Engineer: The target is the general stress protein FMN-binding split barrel domain-containing protein.

Target sequence: MTSDPTSVQKIAELAKGIDFAMLTTVDENGDFVSRPMAQQRTDFDGNLWFLSSRDSRKVAQLTANPRVGVALTSRDVWVSVNGTAEVLTDGDKAEELWSPQMEGWFPQGPRDDSVVVVKVTGETAEYWDTPGGLVASVLSLVKVKTTGERYHGNENEVVEL

Starting minibinder: DEDEFPITEAELFALRRAMAHQLRRLMDPNATVTVGETPGRYRLIFRWTRDGRPRTLVLTFRKREQ

Backbone model:
Amino acid sequence: MTSDPTSVQKIAELAKGIDFAMLTTVDENGDFVSRPMAQQRTDFDGNLWFLSSRDSRKVAQLTANPRVGVALTSRDVWVSVNGTAEVLTDGDKAEELWSPQMEGWFPQGPRDDSVVVVKVTGETAEYWDTPGGLVASVLSLVKVKTTGERYHGNENEVVEL
Amino acid sequence: DEDEFPITEAELFALRRAMAHQLRRLMDPNATVTVGETPGRYRLIFRWTRDGRPRTLVLTFRKREQ
């Protein structure tokens, strides 16, 4: 039994039905800021990938504070991923993420200097996969090993929120 | 930040749960998220406390018909 690959696969399965993502960042005053992001149905591999403009407020916020939350929602599915983000200038990755819809947002193409990739590395995820249910499951997406700290949850533990 | 994203009522309630979870983990375990409704729009109203000061964020969505 492999807990990390199983946890990532579970989130990937749930994410196939997601309509949109909300990216939550922390601004320079320490305040919560959130906005919708275009999300394509792709296999979740522990990371979430977005395209953004280099000059956007979200990029400035992520550069100053990389802590993020991503809410993946649809009518029947709810997934919350907590992790860290980094902003990359990576034309090859931007092309990999590209779709026809992106031409309206980024008319100069995926390799233009104005296009950046936001990589979110997931650390934990919480999901709701019981219709109408109040029960969520918390998954660890990475192992955390530190002196004096204890990991309190199991990967497949059901936790009421 | 574009606030006129179209959303159904079911999606709004799912989003409320997810974002309340994130706000409570990131900012304030006592934070609240409530739903407001105006003609043609839904609002999610986030309230929390930081350094003893009340904070509010309002996200506005366009109602999407089924």

All structures and binding changes here are computed predictions, not measurements.

What do the binder edits Arg25Gly, Asp28Ala and Trp48Tyr do?

Analyst: They bring a large predicted gain, making this the current lead. The starting design has no reliable docking position, but now Tyr48 rests against target Phe32 and hydrogen-bonds to its backbone. Gly25 and Ala28 make no consistent target contact, though any of the three edits could contribute.

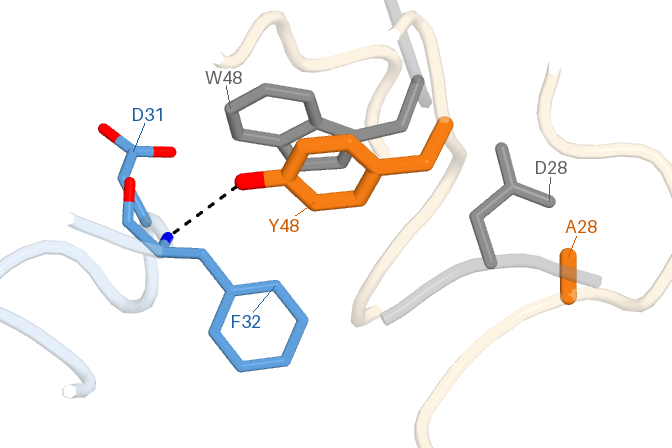
Trp48Tyr and Asp28Ala beside target Asp31 and Phe32, with old side chains gray, new ones orange and target residues blue. Each close-up shows one of several predicted models, with close polar atoms joined by dashes; the text goes by what most predictions agree on, which may be fewer bonds.

Engineer: What about Gln22Val, in the binder's first helix?

Analyst: It is predicted to boost binding and is kept. Gln22 hydrogen-bonds to target Thr24 and the Val70 backbone. Valine gives up those bonds and nestles against target Thr24, Gly69, Val70 and Ala71. A compact side chain probably fits this patch of sheet better.

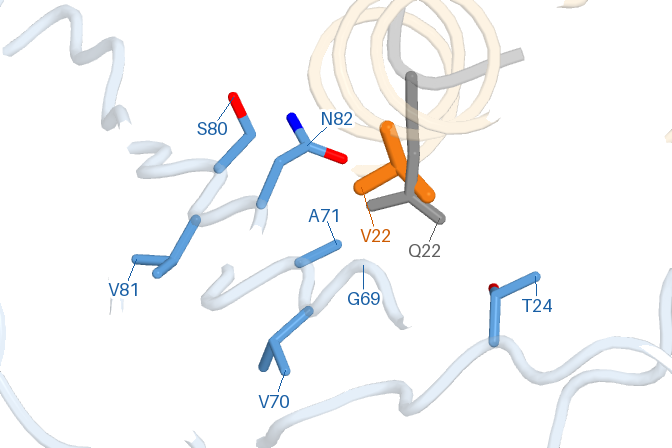
Gln22Val with target Thr24, Gly69, Val70 and Ala71.

Engineer: And Tyr48Trp, on the second strand?

Analyst: That variant is expected to be a weaker binder, so tyrosine stays. Tryptophan still touches target Phe32 but loses the backbone hydrogen bond, and binder Arg50 loses target Val26 and Phe32. The larger ring may disturb its neighbor.

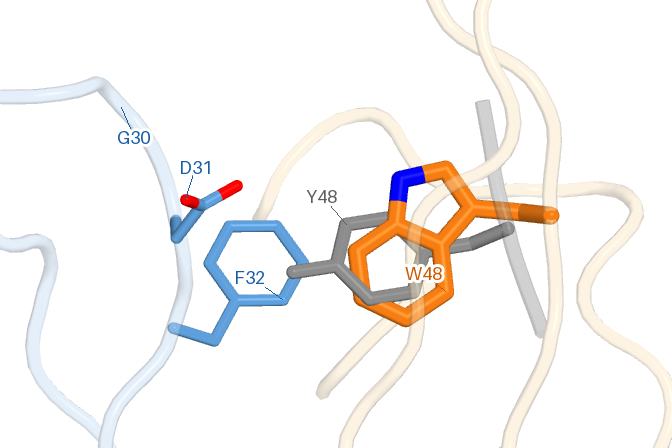
Tyr48Trp near target Gly30, Asp31 and Phe32.

Engineer: How do Leu15Val, Arg24Trp and Phe61Asn fare?

Analyst: They give a large predicted loss, with no dependable pose. In the current lead, Leu15 contacts target Phe20 and Met22, Phe61 also meets that methionine, and Arg24 forms a salt bridge with target Glu126. Thinning the hydrophobic cover is a plausible cause, but no edit is isolated.

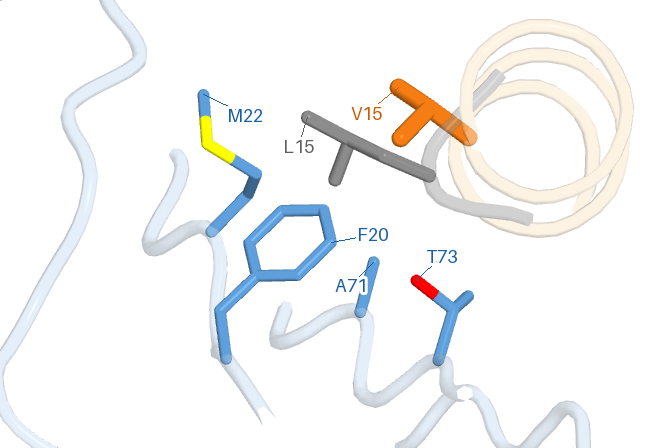
Leu15Val among target Phe20, Met22, Ala71 and Thr73.

Engineer: What happens with Leu15Pro, Ala18Gly and Leu59Phe?

Analyst: These are predicted to diminish binding sharply, leaving the binder without a clear placement. Besides removing Leu15, they alter Ala18, which faces target Ala71 and Trp78, and Leu59, which lies on target Met22. Proline and glycine both tend to destabilize helices, so the binding helix itself may suffer.

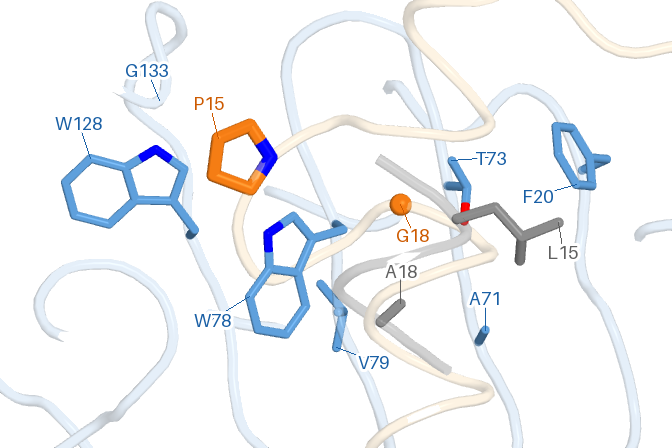
Ala18Gly and Leu15Pro overlaid on the earlier pose, near target Phe20, Ala71 and Trp78.

Engineer: And Met19Ser, Leu23Met and Gly25Val?

Analyst: The result is expected to be a much weaker binder, with no convincing pose. Beforehand, Leu23 leans on target Phe32, while Met19 only grazes target Thr24, Ser34 and Ala71, and Gly25 brushes target Arg67 and Asn82. These contacts don't reveal which edit is responsible.

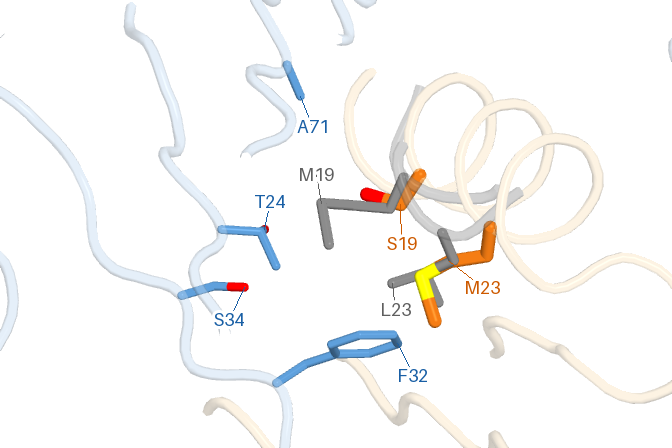
Met19Ser and Leu23Met overlaid on the earlier pose, near target Thr24, Phe32, Ser34 and Ala71.

Engineer: What comes of Glu2Gln with Val22Ser?

Analyst: Predicted binding is about unchanged, and neither is kept. Gln2 settles against target Pro36, which Glu2 hardly reaches. Ser22 retains target Gly69 and trades its other packing for hydrogen bonds to target Ser80 and Asn82. Small size may matter more than hydrophobicity at this position.

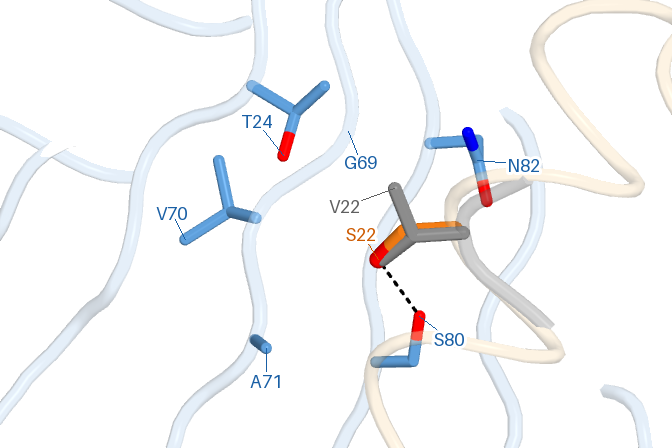
Val22Ser with target Gly69, Ser80 and Asn82.

Engineer: What about Ala10Glu, Ala18Lys and Tyr48Phe?

Analyst: A large predicted loss follows, and the binder has no settled position. In the current lead, Ala10 touches target Arg75, and Ala18 sits against target Ala71 and Trp78. Lysine may be too long for that space, and phenylalanine lacks the hydroxyl to bond with the backbone of target Phe32, but the effects can't be separated.

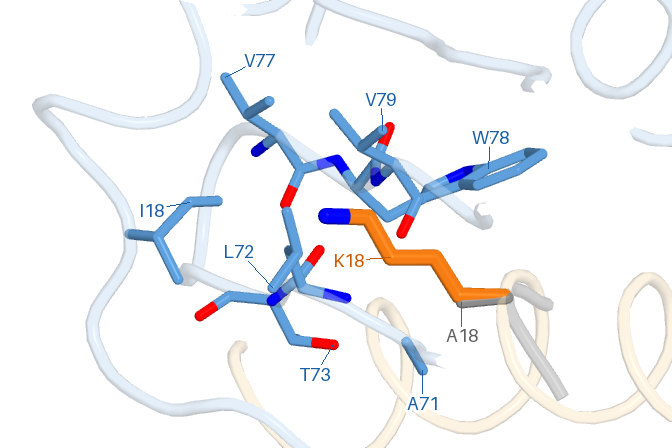
Ala18Lys overlaid on the earlier pose, near target Ala71, Thr73 and Trp78.

Engineer: How about Leu57Phe, on the third strand?

Analyst: This single edit causes a large predicted loss. Leucine touches target Phe32 and Val33, whereas phenylalanine keeps only Phe32. Binder Arg50 also loses target Phe32, and binder Arg55 loses target Gly30, suggesting that the rigid ring pushes nearby side chains out of place.

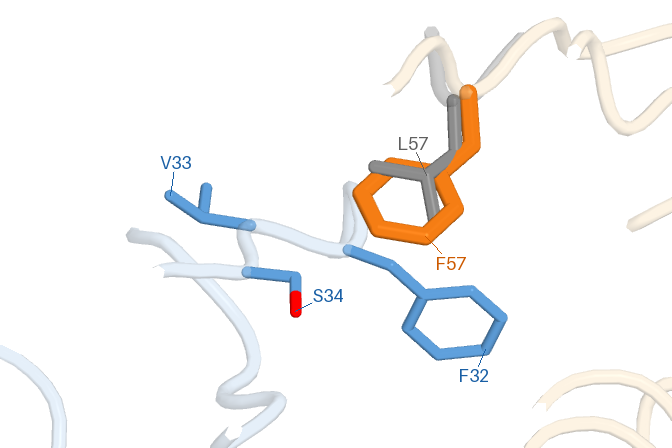
Leu57Phe beside target Phe32, Val33 and Ser34.

Engineer: What does the charge reversal Arg24Glu do?

Analyst: It leaves predicted binding roughly level, so the current lead stands. The salt bridge to target Glu126 disappears and Glu24 finds no lasting partner, which implies that this bridge is dispensable.

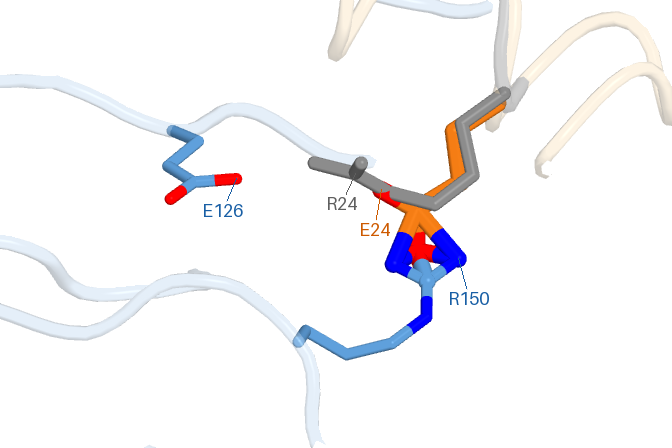
Arg24Glu with target Glu126 and Arg150.

Engineer: And Phe5Pro, Arg17Glu and Tyr48Trp together?

Analyst: They are predicted to diminish binding. Pro5 preserves contact with target Phe20 and Pro36, and Glu17 with target Trp78. Trp48 again lacks the hydrogen bond to target Phe32, and binder Arg50 sheds the same contacts as with that edit alone. Tyr48Trp could explain the result, though that doesn't prove the others harmless.

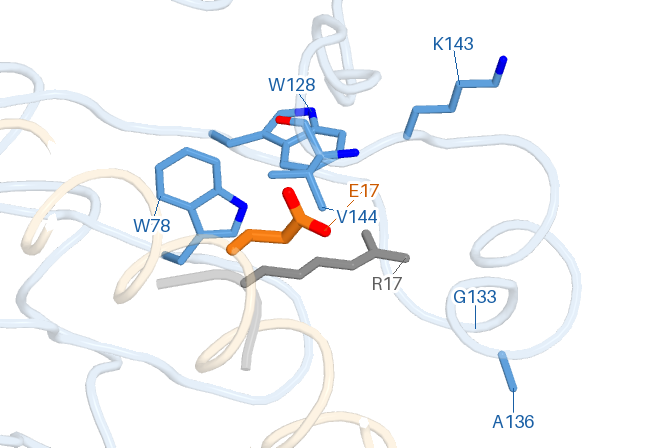
Arg17Glu near target Trp78, Trp128 and Lys143.

Engineer: What about Leu15Ala, His21Asn and Arg50Gln?

Analyst: The predicted loss is large. Ala15 loses target Met22 and scarcely reaches Phe20. Asn21 still touches target Glu126 but lacks histidine's hydrogen bond to it and its contact with target Trp78. Gln50 only skims target Phe32, giving up Val26 and the Gly30 backbone bond. Shortening side chains at three sites probably has a cumulative cost.

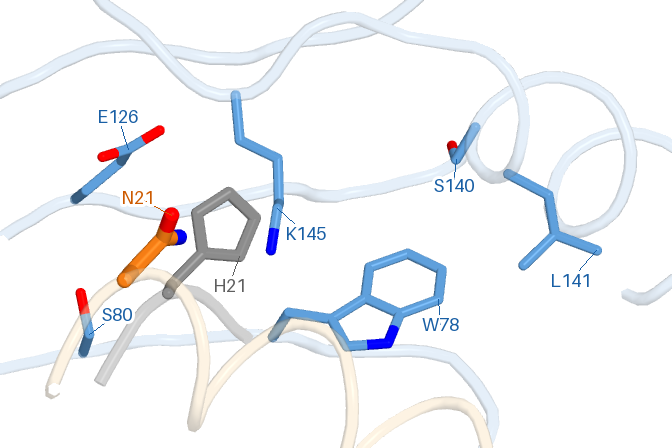
His21Asn near target Trp78, Ser80 and Glu126.

Engineer: How does Arg50Met do alone?

Analyst: Binding is expected to stay much the same, and arginine is retained. Methionine keeps target Phe32 while losing Val26 and the bond to Gly30, and binder Val22 gains a backbone hydrogen bond to target Asn82. Reaching the target's ring may count for more than carrying a charge.

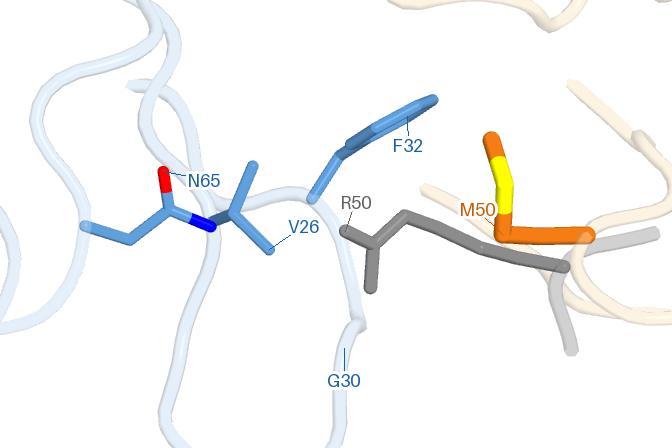
Arg50Met with target Val26, Gly30 and Phe32.

Engineer: And Leu23Phe?

Analyst: There is no appreciable predicted change, so leucine stays. Either side chain lies against target Phe32. Elsewhere, binder His21 gains contacts while Val22 loses some, so the extra bulk seems to be absorbed by small adjustments.

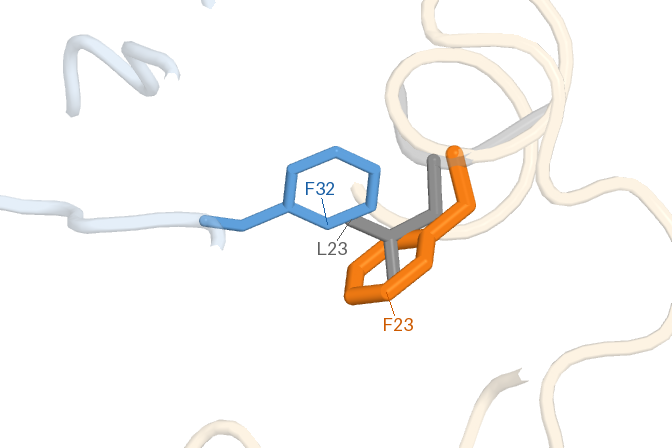
Leu23Phe beside target Phe32.

Engineer: What do Ala14Asn and His21Arg do?

Analyst: This variant is expected to be a stronger binder and becomes the current lead. Both positions keep touching target Trp78. Asn14 adds hydrogen bonds to the backbone of target Ser74 and Arg75, and Arg21 replaces a hydrogen bond to target Glu126 with a salt bridge. Either new polar interaction, or both, could be responsible.

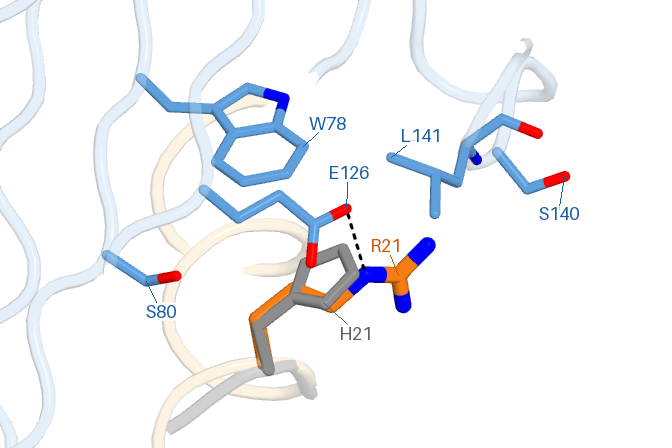
His21Arg near target Trp78, Ser80 and Glu126.

Engineer: How about Ile7Phe, Phe13Tyr and Arg24Asn?

Analyst: Together they produce a predicted loss. Position 7 still meets target Phe20, but Tyr13 loses target Ser137 and Asn24 loses the bridge to target Glu126. Binder Glu11 and Leu15 also come away from target Phe20. Since that bridge seemed dispensable earlier, the other edits are likelier causes.

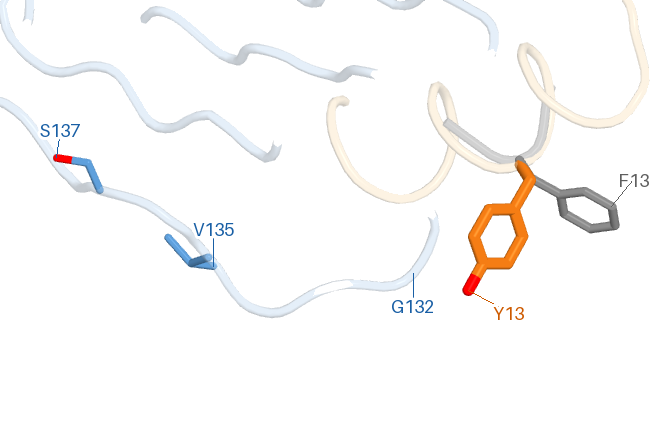
Phe13Tyr with target Gly132, Val135 and Ser137.

Engineer: And Val22Gln in this background?

Analyst: It is predicted to diminish binding. Glutamine regains its hydrogen bond to target Thr24 but loses valine's packing against target Ala71 and Ser80. Binder Met19 also loses target Ala71, and binder Leu57 loses target Val33, again suggesting that a longer side chain fits poorly here.

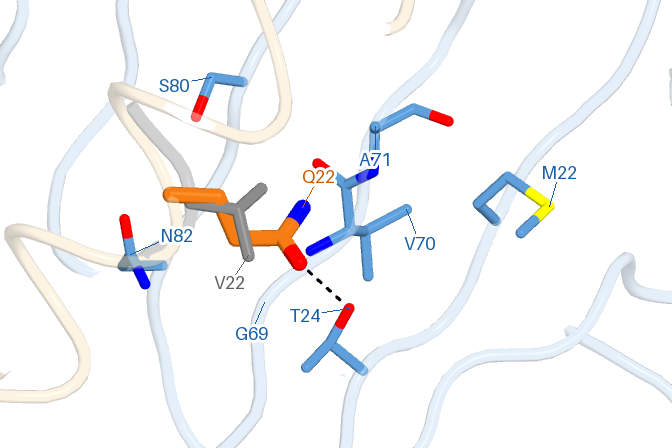
Val22Gln among target Thr24, Gly69, Val70, Ala71 and Ser80.

Engineer: Which design is best overall?

Analyst: The one carrying Ala14Asn, His21Arg, Gln22Val, Arg25Gly, Asp28Ala and Trp48Tyr, a large predicted gain over the start.

Final sequence: DEDEFPITEAELFNLRRAMARVLRGLMAPNATVTVGETPGRYRLIFRYTRDGRPRTLVLTFRKREQ

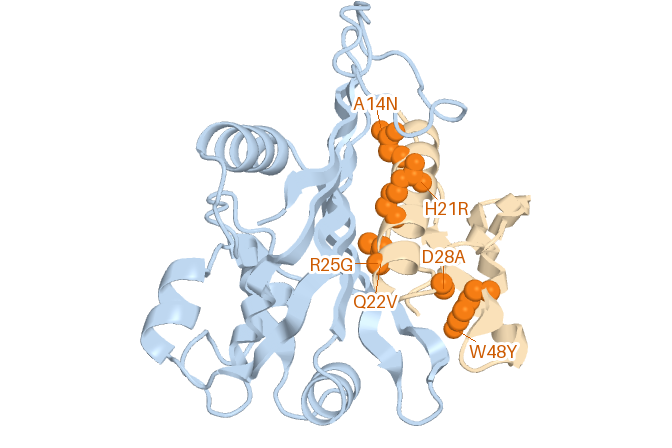
The final complex, with the target pale blue, the binder pale orange and side chains that differ from the start as orange spheres.

Engineer: What does this target want from a binder?

Analyst: The predictions favor a helix and strands that closely cover target Phe20, Met22, Phe32 and Trp78. Single edits give the clearest preferences on the binder: a compact residue such as valine at 22, tyrosine at 48 to touch target Phe32 and bond to its backbone, and leucine at 57. Combined edits suggest, less firmly, keeping Leu15, Ala18, Leu59 and Phe61 for hydrophobic fit, with Asn14 bonding to the target's loop backbone and Arg21 pairing with target Glu126. Binder positions 23, 24 and 50 tolerate some change. The predictions disfavor glutamine at 22, tryptophan at 48, phenylalanine at 57 and, probably, shortened or helix-breaking residues at 15 and 18.